A phenylalanine that follows a proline in a loop is the most distinctive residue of this site on the target, a DUF4325 domain-containing protein from Alphaproteobacteria. The binder was a nanobody, numbered here sequentially along its chain. All effects on binding were judged from computed structures of the complex, and nothing was measured.

Target sequence: MTEISIARDFSRTPGGRFRRHGPFSGEDFRERHLEGALVAALKSGEPIVIQFDGVAGLPSSFLEEAFGGLVRRHPNESVVRLLQFSATERALLPYVALAKQYVQEAAVSA

Starting nanobody: QVQLQESGGGLVQAGGSLRLSCAASGHTSSLDSMGWFRQAPGKEREFVGAINWDNGYTSYADSVKDRFTISRDNAKNTVYLEMNNLKPEDTAVYYCAAADVSTYKGSDRDFYGYWGQGTQVTVSS

In silico complex, binder last:
């Protein structure tokens, strides 16, 4: 089981969608953390747990590019089942819900 | 409030190296990251690179990857930009910027709350 903490391993204040717009983007997070974790998860069958606790917030464009983007780039894989989203802070639950929504939306179009 | 002061700019020949510093002062306990932007005359400000304050994770623009290195000294509240193999197109005013958890708005455009005054870097051929 691989756990990636956005706050600890990336940024407490993530940027928007693309690297060209600024640092700590959804594109940057996907390419530098999620793609490698997916390779490992596909081999092991163990989930990738994305820990949301500690972030000050998350732009919707970050969430869509990171997680929707992962599904779009790996169609017909078990990405949806391998991604798990975790938060203990109540204020972060809407971000978890939105991330799940983007994953499902991207999976339907694949 | 956080104040950012850049230093280390100047004139350098192409192929040379230069080190910029950005010192943060004031109420720095909730800073999350610091980074660098640059703006050449007549162009939009562009992202150069940034470093996360606590974990040291770095992010770079593609145009400077492999030539520029960002580092930090948390004891001095200072971030450095080491620029190697400089090219005339690197000529710009370089701005330090900082993201603070307490002022963060979570938008695509307004996540840096603090900016320095800028330091000029000129690369001659």
């Amino acid at each position: 089981m691989t756990e990636i903490s956005i706050a600890r391993d990336f940024s407490r204040t993530p940027g928007g969608r693309f690297r060209r717009h600024g640092p700590f983007s959804g594109e940057d997070f996907r390419e530098r953390h999620l793609e490698g974790a997916l390779v490992a998860a596909l081999k092991s069958g163990e989930p990738i747990v994305i820990q949301f606790d500690g972030v000050a917030g998350l732009p919707s464009s970050f969430l869509e590019e990171a997680f929707g983007g992962l599904v779009r780039r790996h169609p017909n894989e078990s990405v949806v089942r391998l991604l798990q989203f975790s938060a203990t802070e109540r204020a972060l639950l809407p971000y978890v819900a939105l991330a799940k929504q983007y994953v499902q939306e991207a999976a339907v179009s694949a | 409030q956080v104040q950012l002061q850049e230093s280390g700019g100047g004139l350098v020949q192409a192929g040379g190296s230069l080190r910029l510093s950005c010192a943060a002062s004031g109420h720095t306990s909730s800073l999350d990251s610091m980074g660098w932007f640059r703006q050449a005359p007549g162009k939009e400000r562009e992202f150069v690179g940034a470093i996360n304050w606590d974990n040291g994770y770095t992010s770079y623009a593609d145009s400077v990857k492999d030539r520029f290195t960002i580092s930090r000294d948390n004891a001095k509240n200072t971030v450095y930009l080491e620029m190697n193999n400089l090219k005339p197109e690197d000529t710009a005013v370089y701005y330090c910027a900082a993201a603070d958890v307490s002022t963060y708005k979570g938008s695509d455009r307004d996540f840096y709350g603090y900016w320095g005054q800028g330091t000029q870097v000129t690369v001659s051929s």

In the starting model, the nanobody's CDR2 lay against the target's Pro23 and Phe24 and reached the helical Arg32. CDR1 met target Ser11 to Thr13, while CDR3 stretched from target Arg12 and Pro23 across to Ser61. Every substitution below was in the nanobody.

## Ile51Leu, Phe111Trp and Tyr112Phe

With Ile51Leu, Phe111Trp and Tyr112Phe, binding would probably be improved. Phe111 in CDR3 had rested on target Gly15 and Pro23, and the broader indole also covered His21 and Gly22. Phe112 kept its contact with target Pro23, and Leu51 in CDR2, like the isoleucine, only grazed Phe24. The extra aromatic surface was a plausible cause, though it was not isolated. This mutant became the working design.

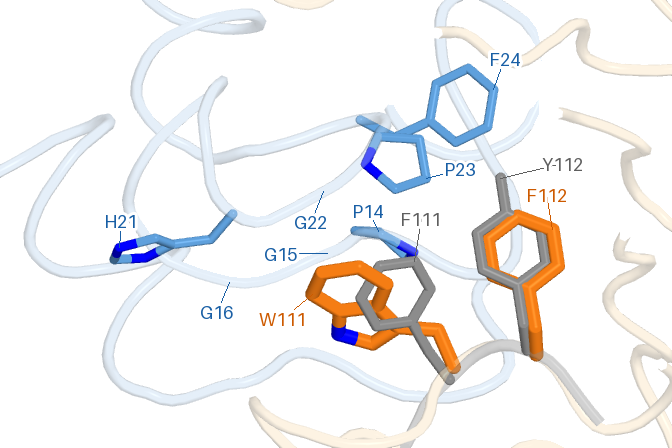
Phe111Trp and Tyr112Phe near target Gly15 and His21 to Phe24, with old side chains gray, new ones orange and target residues blue. Dashes in these pictures mark polar contacts in a single prediction; only those that persist from model to model count as bonds in the text.

## Asn52Tyr

The interaction between the target and the Asn52Tyr mutant was predicted to suffer badly. Asn52 in CDR2 had lain against target Phe24 and hydrogen-bonded to the backbone of Phe10. With tyrosine there, no reliable binding mode emerged, suggesting too little room for a ring. Asparagine stayed.

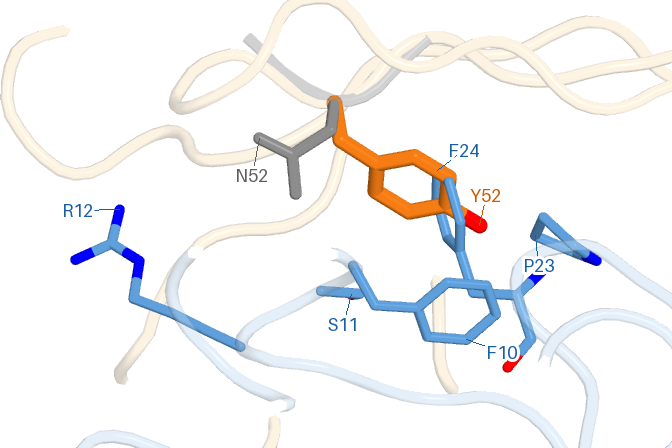
Asn52Tyr, laid onto the earlier pose, near target Phe10 and Phe24.

## Val101Ile, Asp108Asn and Trp111Tyr

Predicted affinity after Val101Ile, Asp108Asn and Trp111Tyr, all in CDR3, stood above that of the working design. Tyr111 gave up the tryptophan's reach to target His21 and Gly22, but added Phe24 and hydrogen-bonded to both the side chain and backbone of Thr13. Asn108 traded the aspartate's bond to target Ser61 for bonds to the Gly16 and Phe18 backbone, and took over the contact with His21 and Gly22. Ile101 only brushed target Arg12, where valine had packed.

A phenol and an amide can each donate and accept hydrogen bonds, which probably suited a loop with exposed backbone. The credit could not be divided, and all three were carried forward.

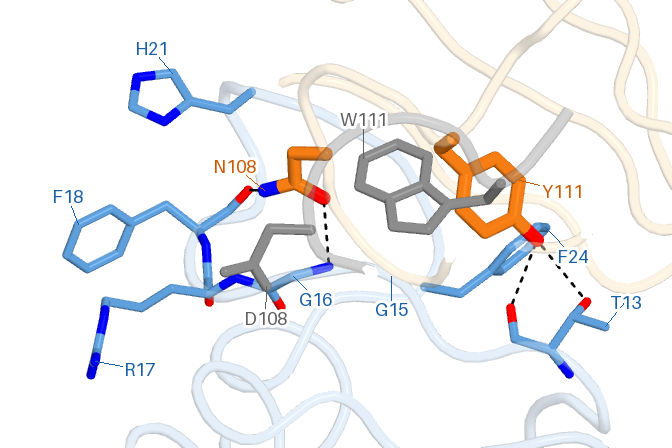
Trp111Tyr and Asp108Asn among target Thr13, Gly16, Phe18, His21 and Phe24.

## Tyr57Leu and Ser107Thr

Tyr57Leu with Ser107Thr would probably leave binding about the same. Leu57 in CDR2 still touched target Phe10 and Arg32, but lost the tyrosine's contact with Phe24 and its hydrogen bonds to Arg32 and His33. Position 107 in CDR3 made no lasting contact in either form. Those bonds seemed dispensable, although a regained salt bridge from nanobody Asp54 to target Arg12 may have compensated. Neither substitution was kept.

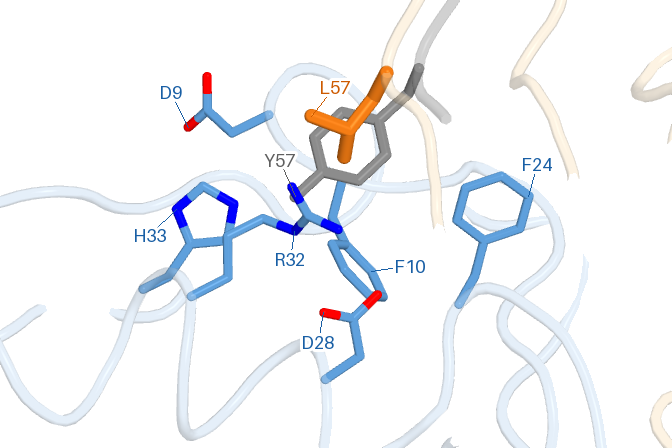
Tyr57Leu beside target Phe10, Phe24, Arg32 and His33.

## Leu51Tyr, Tyr104His and Tyr111His

In the mutant combining Leu51Tyr, Tyr104His and Tyr111His, the modelled interaction deteriorated sharply, and no convincing complex formed. Tyr104 in CDR3 had covered target Thr13, Pro14, Ala56 and Gly57 and bonded to the Pro14 backbone. Histidine, shorter and more polar, might have failed to span that patch or the one under Tyr111. A ring at 51 could equally have disturbed CDR2. The working design was unchanged.

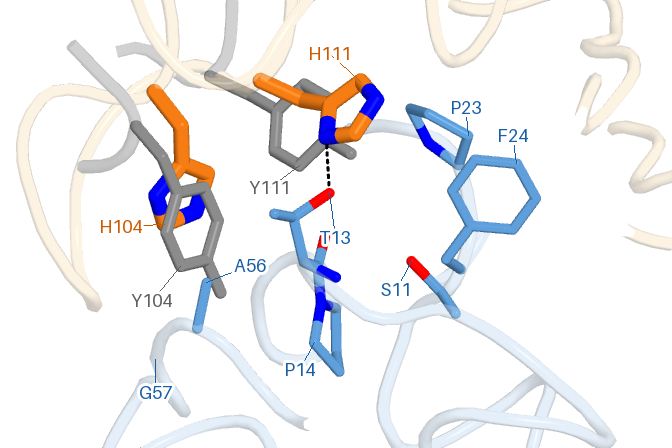
Tyr111His and Tyr104His near target Thr13, Pro14, Pro23, Phe24 and Ala56.

## Ser59Gly and Tyr111Leu

Computed affinity after Ser59Gly and Tyr111Leu fell far below that of the working design. Ser59 in CDR2 had sat against target Pro23 and Phe24 and bonded to the Phe24 backbone, and glycine lost all of this. Leu111 still touched target Thr13 and Pro23, but no longer met Gly15 or Phe24 and could not hydrogen-bond to Thr13. Either loss might have loosened the grip on this loop, and the pair was dropped.

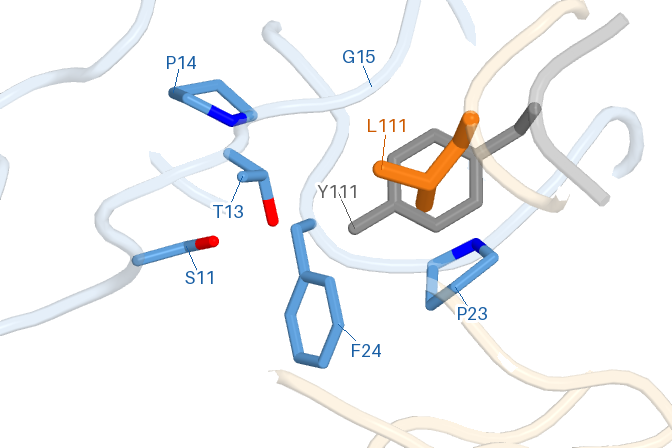
Tyr111Leu against target Thr13, Gly15, Pro23 and Phe24.

## Asp32Asn

Asp32Asn would probably make little difference to binding. This CDR1 residue kept its hydrogen bond to target Thr13 but no longer nestled against it, a role that nanobody Ile101 picked up. The negative charge therefore seemed unnecessary. With nothing gained, aspartate remained.

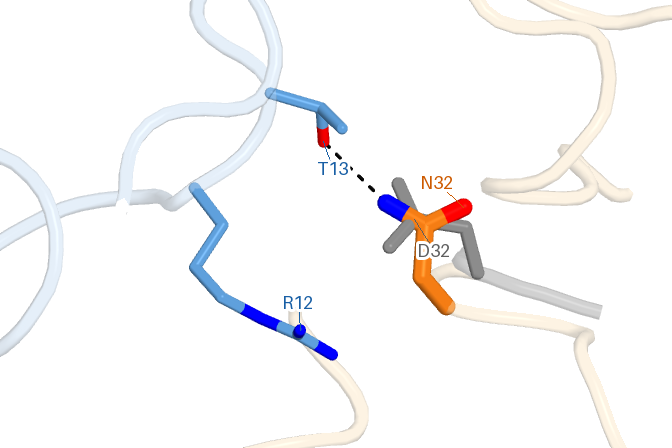
Asp32Asn beside target Arg12 and Thr13.

## Ala50Tyr and Asn55Val

With Ala50Tyr and Asn55Val in CDR2, the interaction was predicted to suffer severely, and the nanobody could not be placed with confidence. Ala50 had sat directly against target Pro23, where a phenol might well collide. Valine also lacked the amide with which Asn55 had bonded to the backbone of target Phe10. The two effects could not be separated, and both substitutions were discarded.

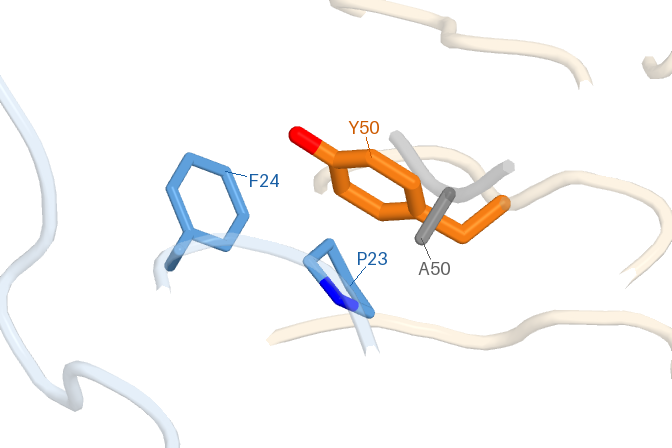
Ala50Tyr facing target Pro23 and Phe24.

## Ala50Leu

Expected affinity after Ala50Leu alone lay far below that of the working design, again without a credible complex. Leucine is chemically a reasonable partner for the target's Pro23, so size was the likely problem. The alanine's methyl apparently filled the available space, and it was retained.

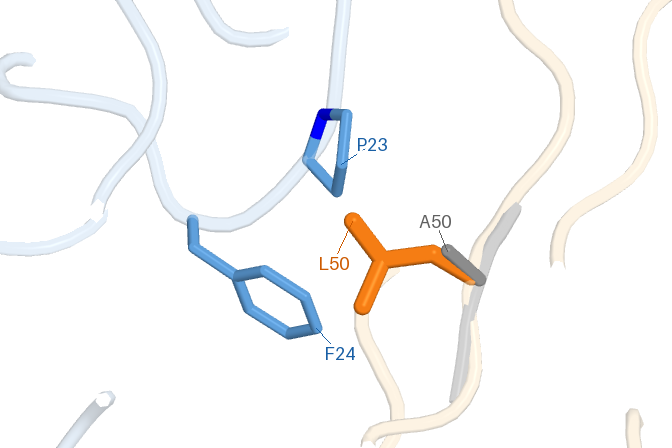
Ala50Leu, laid onto the earlier pose, next to target Pro23 and Phe24.

## Tyr104Asn, Gly106Ser and Tyr111Lys

Had Tyr104Asn, Gly106Ser and Tyr111Lys been made, binding would probably have been badly compromised. The prediction gave no dependable arrangement. Both CDR3 rings that had covered the target's Thr13 were gone, and the lysine brought a charge to the nonpolar surface of target Pro23 and Phe24. Gly106 had skimmed target Pro14 to Gly16, so even serine may have crowded it. None was adopted.

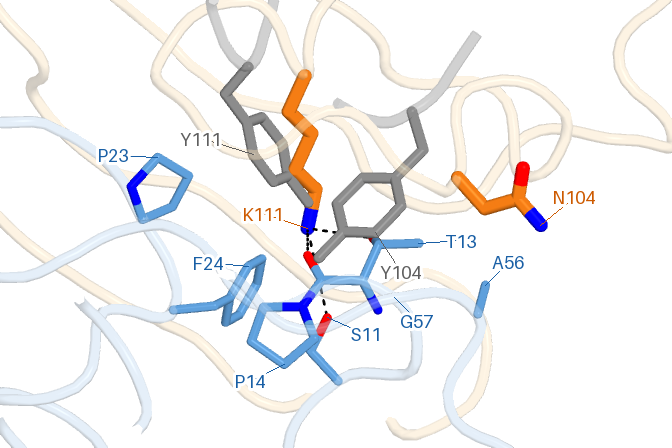
Tyr111Lys and Tyr104Asn near target Thr13, Pro14, Pro23, Phe24 and Gly57.

## Ala50Asn, Leu51Val and Tyr111Gln

For the Ala50Asn, Leu51Val and Tyr111Gln mutant, the computed interaction was far poorer, with no well-defined complex. Asparagine was another enlargement against target Pro23. Glutamine could in principle bond to target Thr13, but offered no aromatic face for Pro23 and Phe24. Either could have been responsible, and the valine's share was unknown. The working design stood.

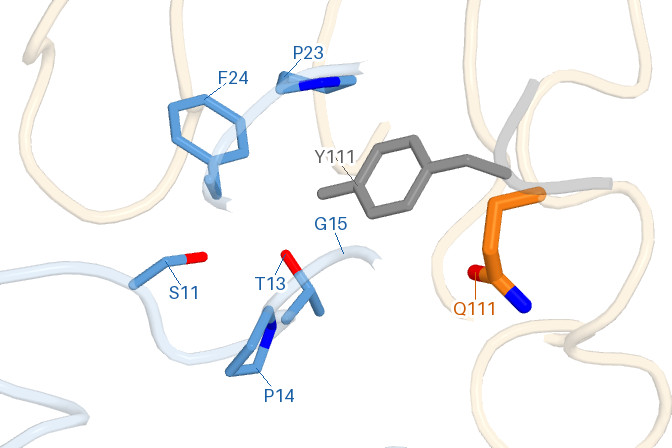
Tyr111Gln, laid onto the earlier pose, near target Thr13, Gly15, Pro23 and Phe24.

## Thr58Val, Tyr104Phe and Tyr111Leu

Predicted affinity after Thr58Val, Tyr104Phe and Tyr111Leu dropped far below that of the working design, and the docking was uncertain. Thr58 in CDR2 had bonded to target Arg32 through its backbone, which valine could also do. More suspect were the lost hydroxyl of Tyr104, near target Pro14, and the lost phenol of Tyr111, over target Thr13 and Pro23. Neither was tested alone, and the mutant was set aside.

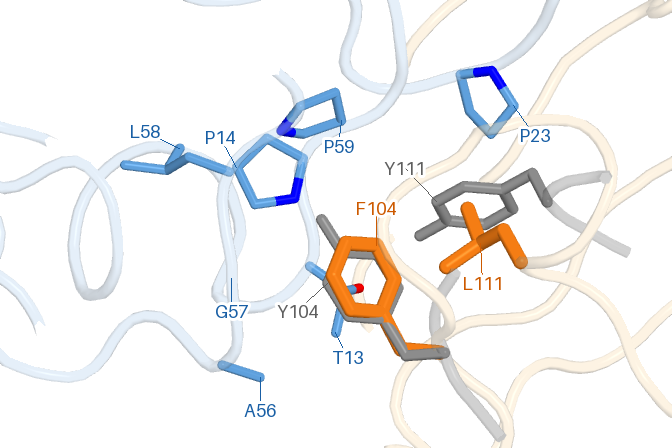
Tyr104Phe and Tyr111Leu near target Thr13, Pro14, Pro23, Ala56 and Gly57.

## Asp32Gly

With Asp32Gly, binding would probably be essentially untouched. Glycine gave up both the hydrogen bond and the packing with target Thr13. Taken with Asp32Asn, this suggested that the side chain contributed little, perhaps because nanobody Tyr111 already engaged that threonine. Aspartate was left in place.

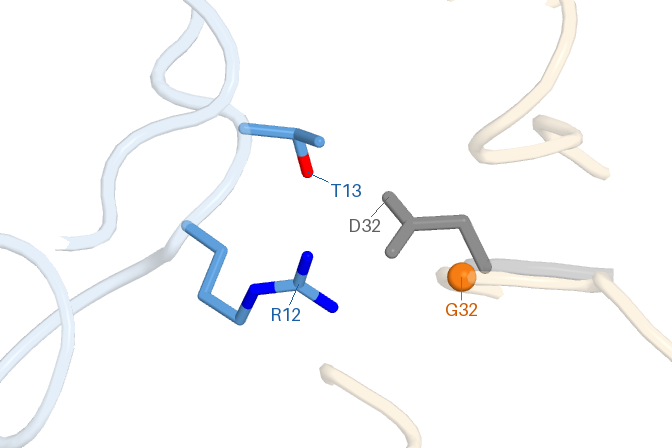
Asp32Gly near target Arg12 and Thr13.

## Asn108Pro

The modelled interaction with the Asn108Pro mutant weakened. Proline touched target Gly16 and Pro59, but lost the asparagine's bonds to the Gly16 and Phe18 backbone and its contact with His21 and Gly22. Both aspartate and asparagine had found hydrogen-bond partners here, so a polar side chain seemed preferable, though proline may also have strained CDR3. Asn108 stayed.

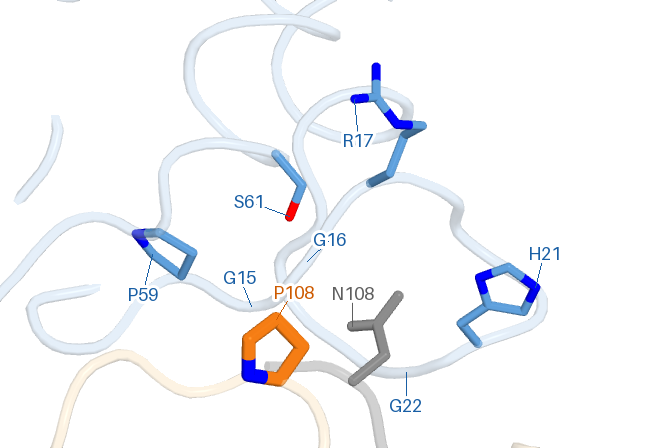
Asn108Pro among target Gly16, His21, Gly22 and Pro59.

## Asp32Asn, Gly106Phe and Phe112Tyr

After Asp32Asn, Gly106Phe and Phe112Tyr, expected affinity was far lower than that of the working design, and no trustworthy complex was found. Asn32 had been harmless alone, and Tyr112 had lain against target Pro23 in the starting model. By inference, the likeliest cause was Phe106, a large ring where glycine had passed close to target Pro14, Gly15, Gly16 and Pro59. Nothing was carried forward.

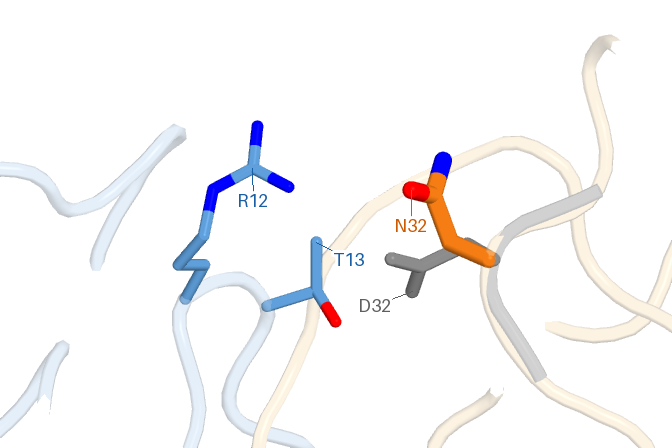
Asp32Asn, laid onto the earlier pose, beside target Arg12 and Thr13.

## Leu51Ile

Leu51Ile, a return to the starting residue, would probably improve binding. Both isomers only grazed target Phe24, and the sole new contact was between nanobody Asn52 and target Ser11, so the contacts did not really explain the gain. Isoleucine may simply have supported the CDR2 strand better. The earlier leucine had apparently been a passenger among helpful changes, and this mutant became the working design.

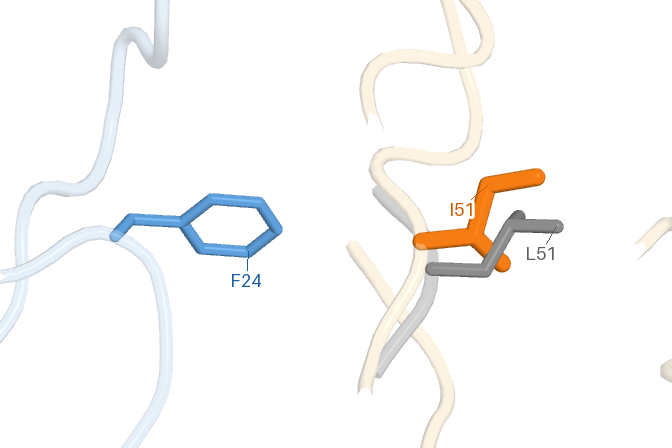
Leu51Ile near target Phe24.

## Trp53Leu and Ala99Leu

The interaction between the target and the mutant bearing Trp53Leu and Ala99Leu was predicted to benefit. Leu99 in CDR3 reached target Thr13, which alanine had not, while position 53 in CDR2 stayed clear of the target throughout. Nanobody Ile101 settled against target Thr13 and Ala56, and Asn108 bonded to target Ser61, although Asn52 lost its contacts with target Phe10 and Ser11. Tighter nonpolar packing around the threonine was a reasonable explanation, but Leu99 was not tested separately. Both were kept.

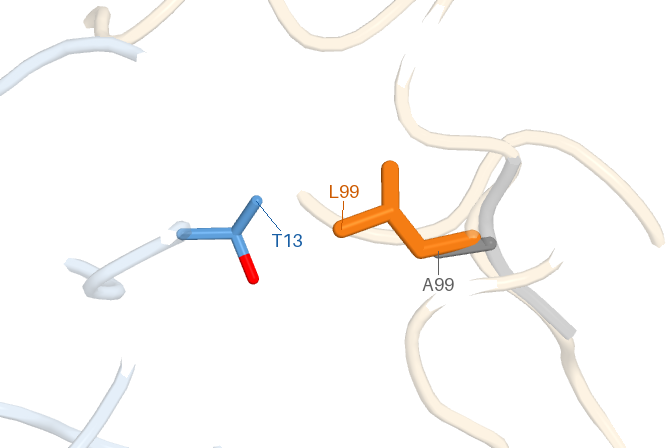
Ala99Leu beside target Thr13.

## Arg109Glu

Computed affinity after Arg109Glu stood about level with that of the working design. Neither side chain held a contact with the target, which probably explained why reversing this CDR3 charge mattered so little. Arginine was retained.

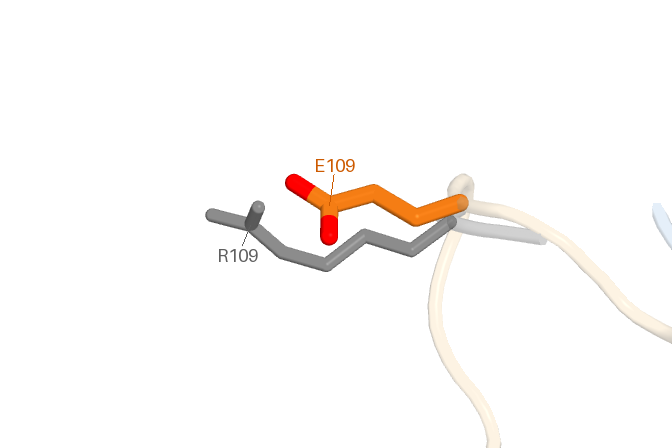
Arg109Glu, with no target residue close enough to be drawn.

## The resulting nanobody

The best design overall was the working design reached with Trp53Leu and Ala99Leu, which also differed from the start by Val101Ile, Asp108Asn, Phe111Tyr and Tyr112Phe. Its interface was modelled with confidence, and its predicted binding was far better than at the outset.

Final nanobody: QVQLQESGGGLVQAGGSLRLSCAASGHTSSLDSMGWFRQAPGKEREFVGAINLDNGYTSYADSVKDRFTISRDNAKNTVYLEMNNLKPEDTAVYYCAALDISTYKGSNRDYFGYWGQGTQVTVSS

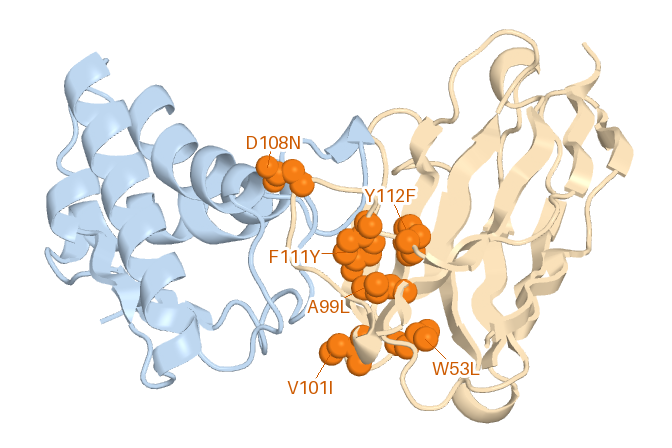
The whole final complex, with the target pale blue, the nanobody pale orange and side chains that differ from the start as orange spheres.

The predictions favored a nanobody that closely enclosed the target's Thr13, Pro23 and Phe24. They preferred an aromatic residue at nanobody position 111, with tyrosine bridging all three and hydrogen-bonding to the threonine. The best model placed Leu99, Ile101 and Tyr104 around target Thr13, and Phe47, Ser59 and Phe112 against target Pro23. Compact residues suited nanobody positions 50 and 52, isoleucine suited 51, and 108 did best with a polar side chain able to bond to the target's backbone or its Ser60 and Ser61.

The predictions argued most directly against bulk at nanobody positions 50 and 52 and proline at 108. Enlarging Gly106, removing the side chain of Ser59, replacing Tyr104, or putting histidine or a nonaromatic residue at 111 also looked unfavorable, though only ever in combination with other substitutions. Positions 32, 57, 107 and 109 appeared tolerant of the changes tried.